Substitutions in a nanobody against a DUF982 protein

An arginine sits on a helix with a glutamate just two residues along, setting opposite charges side by side at this binding site. The target is a DUF982 domain-containing protein from Rhizobiaceae, possibly just one domain of it, and the binder is a nanobody. Every structure and binding effect here is predicted by computation, and none is measured in a laboratory.

Target sequence: MASVITILFSSRWRRSVNVGTDDLLSLQIRGPADAIRHMRENFRCKSGPTYWHAFELCHAAVRGELQTEFARAPFVAACAEDDAVARGG

Starting nanobody: QVQLQESGGGLVQAGGSLRLSCAASGTISGPYPMGWYRQAPGKEREFVATITFTGIPFYADSVKGRFTISRDNAKNTVYLQMNSLKPEDTAVYYCAVDSYDRIEERYWGQGTQVTVSS

Computed backbone of the complex, before any changes:
């Protein structure tokens, strides 16, 4: 039997993460819920240990199992790896 | 349809240990976290521990250092080693699987009773 659980959709990092190659076209990712959506919708490569680490920790953060701030660095690392795929392709 | 089978509950003296197991079966797509929750009479169900598919554990403060969560992905099974048990740990313990596709949904087992006597 499934039930509905509370998700911390509005949790925010102390500093947003800017994603994108152009400051005028960049997106601000403000917290773990935004990060999950961004990784689902916009990442070019959704595999490998850096991606999964960020994905799992952002999910744990939105469930309140991990302090919100601790998911930021893993997400930054995943973004950097995904950007390298786009540039080095 | 996900089915969860818990086992390992029982009656134990304070200071003792128990190991809970939960096997997941049925239609489960992709990697998913698994965990344990507990509910004492007259209280709300509370988080005990979860573990990600890749093995990262998270614990409630009340059980840190006493409980250890682990998983065997080949068997789709999660374990909870409970040491230094206290009467306050008495509860029905529920296994759960969370969905990454529908992050608001959690699937529950039927529960296994853990009773810690003084």
């Amino acid at each position: 039997m499934a039930s509905v659980i509370t998700i911390l959709f509005s949790s925010r990092w102390r500093r947003s993460v800017n994603v994108g190659t152009d400051d005028l076209l960049s997106l601000q990712i403000r917290g773990p819920a935004d990060a999950i959506r961004h990784m689902r919708e916009n990442f070019r490569c959704k595999s490998g240990p850096t991606y999964w680490h960020a994905f799992e920790l952002c999910h744990a953060a939105v469930r309140g199992e991990l302090q919100t701030e601790f998911a930021r660095a893993p997400f930054v690392a995943a973004c950097a790896e995904d950007d390298a795929v786009a540039r080095g392709g | 349809q996900v089915q969860l089978q818990e086992s390992g509950g029982g009656l134990v003296q304070a200071g003792g240990s128990l190991r809970l197991s939960c096997a997941a079966s049925g239609t489960i797509s992709g990697p998913y976290p698994m965990g344990w929750y507990r509910q004492a009479p007259g209280k709300e169900r509370e988080f005990v521990a979860t573990i990600t598919f890749t093995g990262i554990p998270f614990y409630a403060d009340s059980v840190k250092g006493r409980f250890t969560i682990s998983r065997d992905n080949a068997k789709n099974t999660v374990y909870l080693q409970m040491n230094s048990l206290k009467p306050e740990d008495t509860a029905v313990y529920y296994c759960a699987v969370d969905s990454y596709d529908r992050i608001e949904e959690r699937y529950w087992g039927q529960g296994t009773q853990v009773t810690v006597s003084s």

Numbering runs sequentially along each chain, without an antibody scheme. At the start, the binder's CDR2 loop lies against target E56 and L57, while its CDR3 loop reaches that arginine, R63, and the target's N-terminal strand. All substitutions are in the binder. Each design is compared with the parent, meaning the best design so far, beginning with the starting nanobody.

1. Q: Can you tell whether R102→S in CDR3 damages the interface? A: Yes, binding likely suffers. Neither side chain holds a steady contact with the target, but neighboring binder I103 loses its contact with target F9. The effect may be indirect, through the shape of the loop. The parent stays.

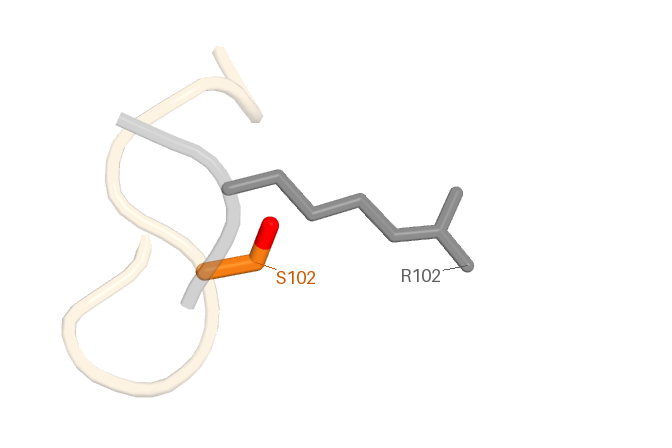
R102→S, with no target residue near enough to draw; in close-ups the old side chain is gray, the new one orange and target residues blue. The close-ups each come from a single predicted structure, whose polar contacts are dashed; the description keeps to bonds found in a majority of the models.

2. Q: Does Y100→N in CDR3 help or hurt? A: It is predicted to hurt badly. The tyrosine rests against target F55 and H59, and its backbone hydrogen-bonds to target R40. With asparagine, the binder cannot be placed reliably. A small amide probably cannot replace the broad ring against those aromatic neighbors, and the parent keeps Y100.

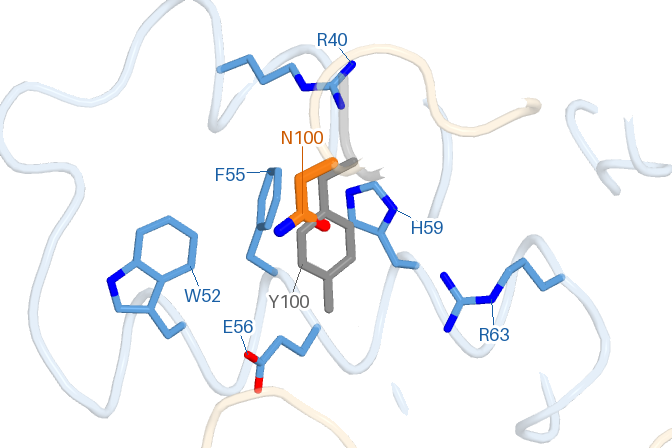
Y100→N with target R40, F55, E56 and H59.

3. Q: Does F58→I in CDR2, together with R102→N, hurt binding? A: No, the pair is predicted to help. Phenylalanine spreads over target L57, A60, E65 and L66, whereas isoleucine meets only L66. Binder Y37 picks up target E65 as binder T50 releases it, and N102 has no steady partner. A smaller hydrophobic side chain may let the surfaces settle differently, but neither substitution can take sole credit. This design becomes the parent.

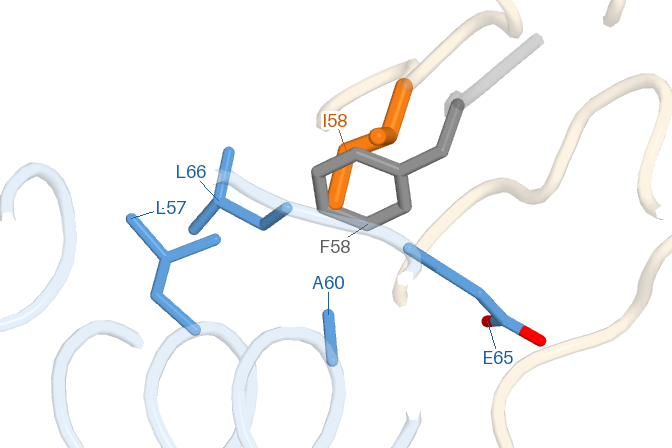
F58→I with target L57, A60, E65 and L66.

4. Q: Is T52→R in CDR2, with D101→T in CDR3, harmful or helpful to the complex? A: Very harmful, by prediction. Arginine gives up threonine's hydrogen bond to target E56, gaining one to target H59 and a salt bridge to target E65. The backbone hydrogen bond to target R40 shifts from binder Y100 to T101. The long arginine may crowd the site, though either substitution could be responsible. Both are dropped.

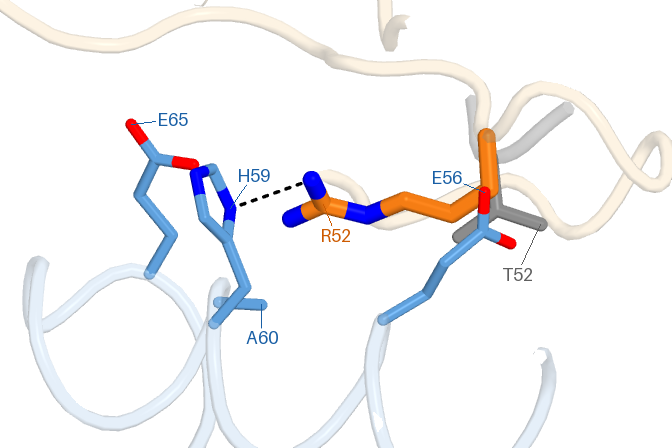
T52→R with target E56, H59, A60 and E65.

5. Q: After R106→H in CDR3, does the binder attach better than before? A: No, it is expected to attach about as before. Histidine keeps the contact with target I5 but loses the backbone hydrogen bond to target S3 and the salt bridge to target E65. It also removes a positive charge from beside target R63, which may offset those losses. The parent retains R106.

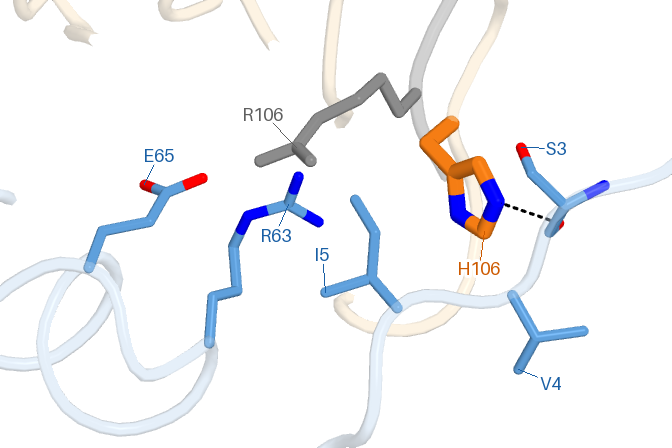
R106→H with target S3, I5, R63 and E65.

6. Q: Would you say that T52→Y damages the interface? A: Yes, binding likely suffers greatly. Tyrosine reaches target E56, H59 and A60, hydrogen-bonding to H59 and to the backbone of the other two. Meanwhile, the backbone of binder F53 loses its bond to target E56. The ring may unseat CDR2 even as it adds contacts. The parent is unchanged.

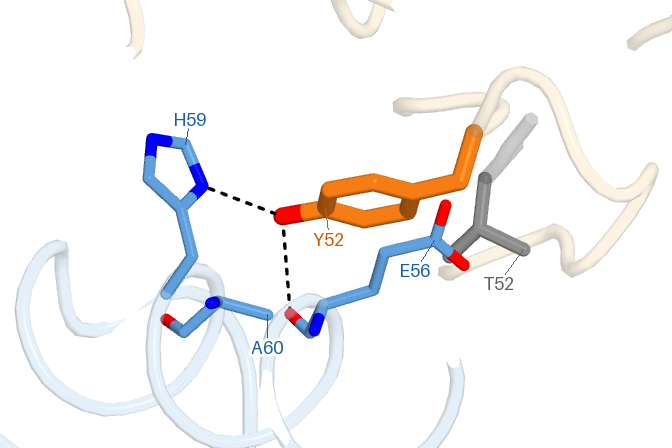
T52→Y with target E56, H59 and A60.

7. Q: Do D98→K and I103→T, both in CDR3, help or hurt? A: They are predicted to hurt severely, and no trustworthy arrangement of the complex emerges. In the parent, D98 forms a salt bridge with target R63, and I103 nestles against target I7, I36 and H59. Lysine could repel the arginine, and threonine offers less hydrophobic surface, but their effects cannot be separated. Neither is kept.

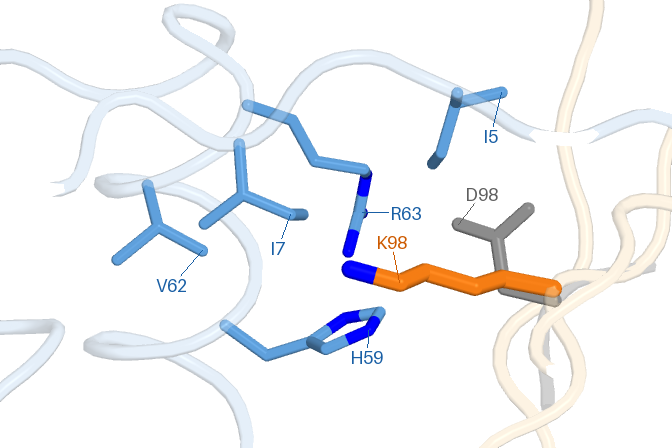
D98→K, laid onto the parent's pose, with target I5, H59 and R63.

8. Q: Does I58→T hurt binding? A: Yes, it is predicted to hurt a great deal. Isoleucine leans on target L66, while the threonine design has no dependable docked position. Both residues are branched, but threonine is smaller and carries a hydroxyl, which suggests that this spot needs a nonpolar partner. I58 stays.

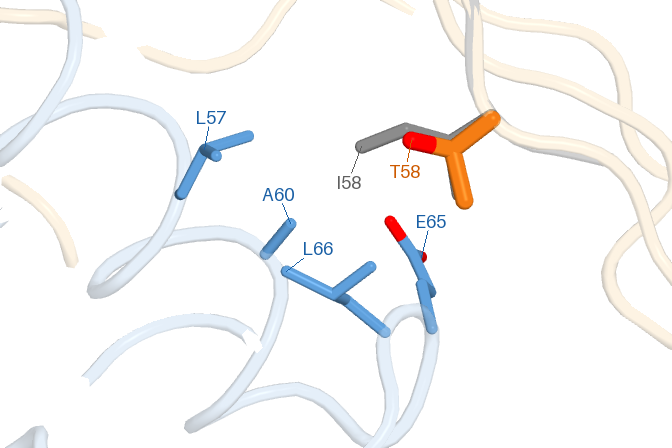
I58→T, laid onto the parent's pose, with target L57, A60, E65 and L66.

9. Q: Are S99→T and E104→D in CDR3 harmful or helpful? A: The prediction is strongly harmful. Serine only grazes target H59, and threonine grazes both H59 and target R63. Aspartate preserves the backbone hydrogen bond to target I5 and adds contact with target I7. These contacts do not explain the decline. The parent stands.

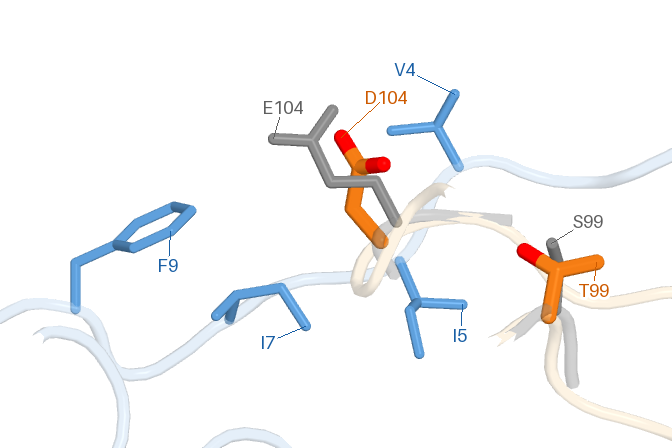
E104→D and S99→T with target V4, I5, I7 and F9.

10. Q: Could you say whether the binder attaches better after D98→H? A: Yes, it is expected to attach better. Histidine still lies against target R63, without the salt bridge but also without a negative charge near target E65. Binder Y37, R45 and T50 gain contacts with target I5, V4 and E65 respectively, while binder E104 and R106 lose backbone bonds to the target's N-terminal segment. Less repulsion and the new framework contacts may outweigh the losses. This is the new parent.

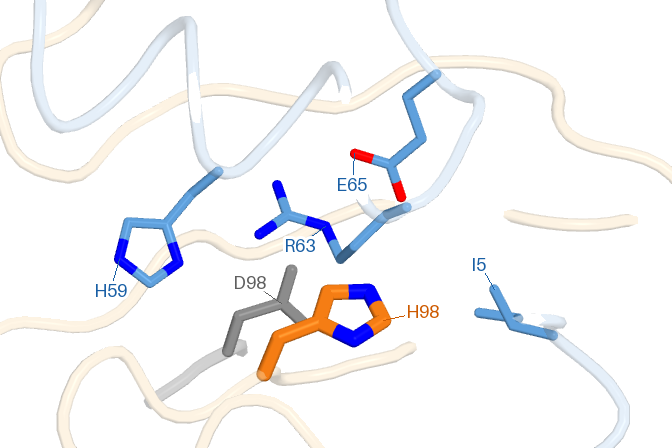
D98→H with target I5, H59, R63 and E65.

11. Q: Can you tell whether T52→S damages the interface? A: Yes, binding likely suffers a lot. Serine touches and hydrogen-bonds to target E56 just as threonine does, so the contacts offer no explanation. Since tyrosine also fares poorly here, threonine's compact, branched shape may be what suits the position. T52 stays.

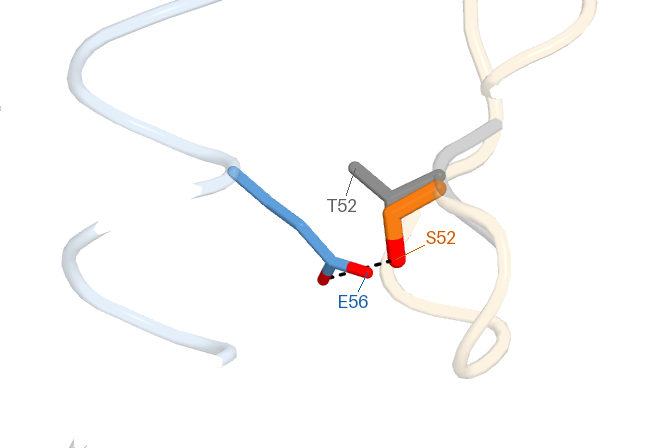
T52→S with target E56.

12. Q: Does P33→E in CDR1, combined with H98→I, help or hurt? A: It hurts predicted binding. Glutamate forms a salt bridge with target R63, which proline only brushes, and isoleucine keeps histidine's contact with that arginine. However, binder Y100 loses a hydrogen bond to target E56, and binder R45 and T50 let go of target V4 and E65. The new salt bridge apparently does not compensate, and the pair is discarded.

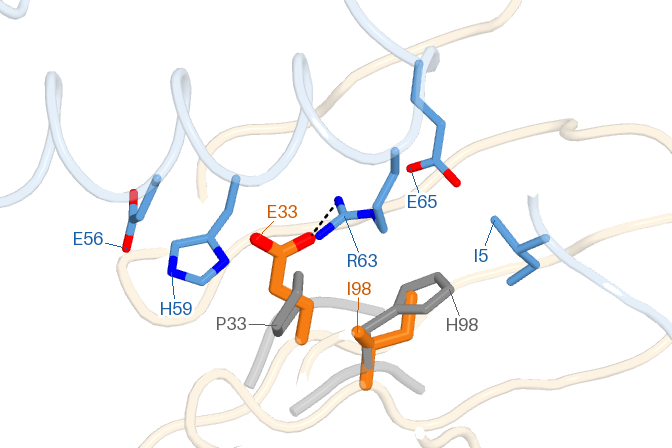
H98→I and P33→E with target E56, H59, R63 and E65.

13. Q: Does P31→V in CDR1, with H98→D, hurt binding? A: No, it is predicted to help. Valine sits against target W52, as proline does. Aspartate restores the salt bridge to target R63, along with the like-charge approach to target E65, and the backbone bonds from binder E104 and R106 to target I5 and S3 return. This sequence differs from design 3 only by V31, which points to valine as the source of the net gain. It may fit the tryptophan better or free the loop's backbone. This design becomes the parent.

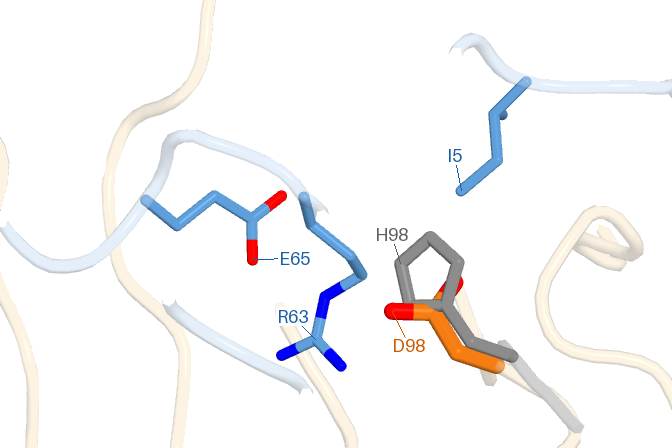
H98→D with target I5, R63 and E65.

14. Q: Is I58→F, with D101→T, harmful or helpful to the complex? A: It is predicted to be very harmful. Phenylalanine adds target A60 to the contact with target L66, and T101 gains a backbone hydrogen bond to target R40 where aspartate hardly reaches it. Binder Y37 loses target E65. The ring may be too bulky, but D101→T is also present in design 4 and could share the blame. The parent remains.

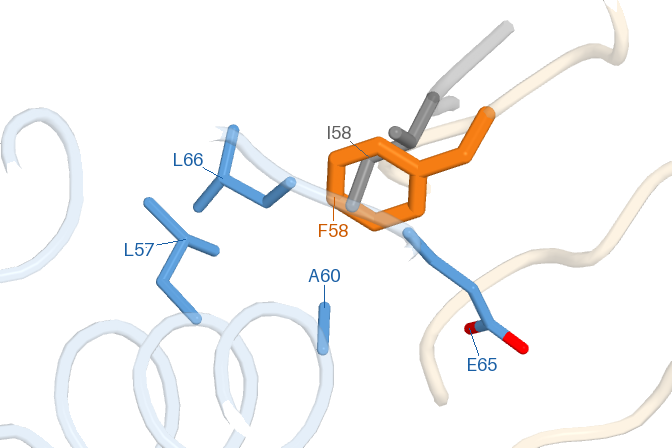
I58→F with target L57, A60, E65 and L66.

15. Q: After I58→M, does the binder attach better than before? A: No, it is expected to attach much less well. Methionine touches target A60 as well as L66, but binder T54 loses a hydrogen bond to target E56. Being hydrophobic is apparently not enough here, and isoleucine's shorter, stiffer shape may position CDR2 better. I58 is retained.

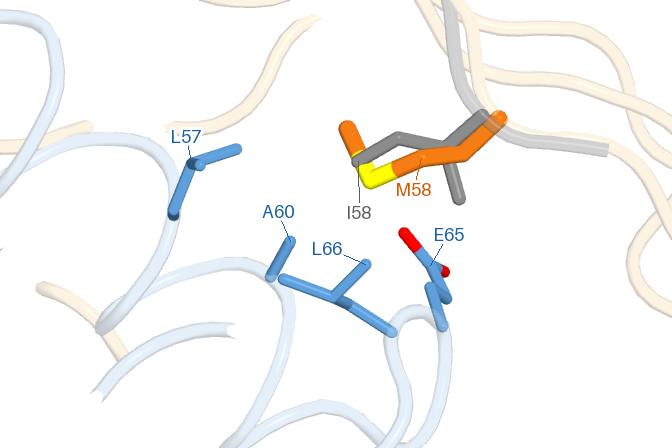
I58→M with target L57, A60, E65 and L66.

16. Q: Would you say that I103→P with E104→T damages the interface? A: Yes, binding likely suffers heavily. Isoleucine fits against target I7, F9 and H59, whereas proline only skims target I5, I7 and H59. Threonine keeps the backbone bond to target I5 but loses glutamate's contact with target I7. Poorer cover of this hydrophobic patch is a plausible cause, to which both may contribute. Neither is carried forward.

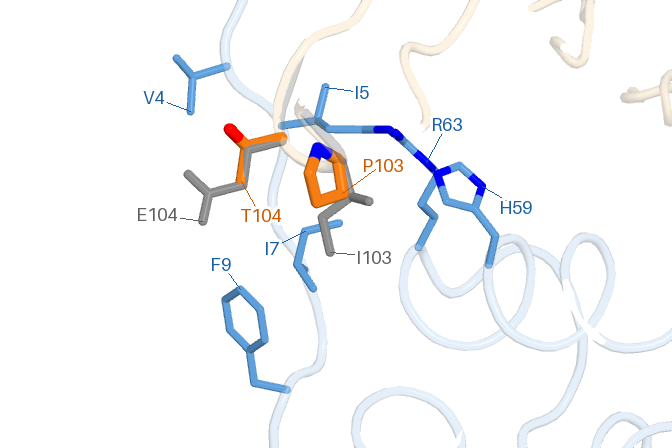
E104→T and I103→P with target I5, I7, F9 and H59.

17. Q: Does T54→R in CDR2, with I103→D, help or hurt? A: It is predicted to hurt greatly, leaving the binder's placement uncertain. The parent's T54 hydrogen-bonds to target E56 through both backbone and side chain. Arginine may not reproduce that geometry, and aspartate would bring a charge to target I7 and F9. Either could account for the result, and the parent is kept.

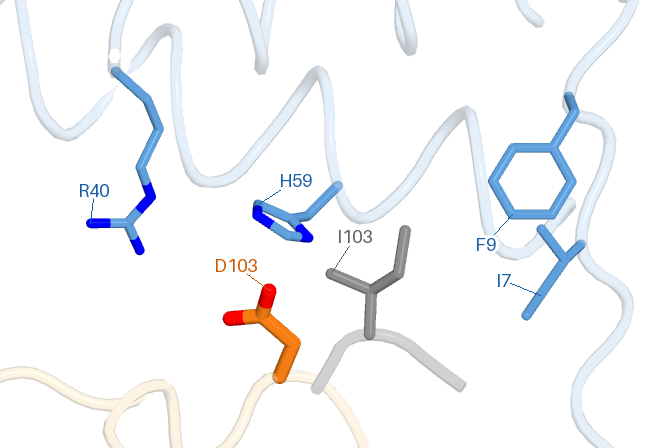
I103→D with target I7, F9, R40 and H59.

The best design overall is design 13, which carries P31→V, F58→I and R102→N. Its predicted binding is far better than that of the starting nanobody, and its interface is modelled with confidence.

Final nanobody: QVQLQESGGGLVQAGGSLRLSCAASGTISGVYPMGWYRQAPGKEREFVATITFTGIPIYADSVKGRFTISRDNAKNTVYLQMNSLKPEDTAVYYCAVDSYDNIEERYWGQGTQVTVSS

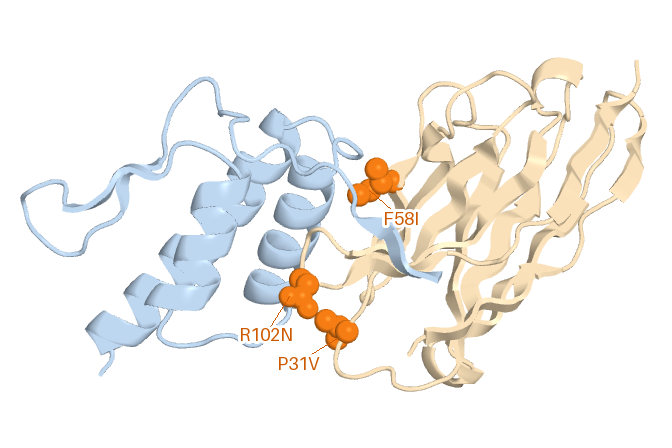
The final complex, with the target pale blue, the binder pale orange and the side chains that differ from the start as orange spheres.

What does this target want from a binder? The predictions favor a large aromatic residue at binder position 100, against target F55 and H59, and isoleucine at 58, against target L66. They favor threonine at 52 beside target E56, which T54 also hydrogen-bonds in the best design, and valine at 31 against target W52. A hydrophobic residue at 103 appears to suit target I7 and F9, although it is only ever replaced alongside another substitution. Binder E104, R106 and W108 hold the target's N-terminal segment through backbone hydrogen bonds.

Near the opposite charges of target R63 and E65 there is more latitude: position 98 accepts aspartate or histidine, and 106 accepts arginine or histidine. The predictions argue against shrinking Y100, making T52 larger or smaller, and putting a polar or longer side chain at 58. More tentatively, they disfavor lysine at 98, threonine at 101 and polar residues or proline at 103. Throughout, they favor fit over added contacts, since several designs gain a hydrogen bond or salt bridge and still fare worse.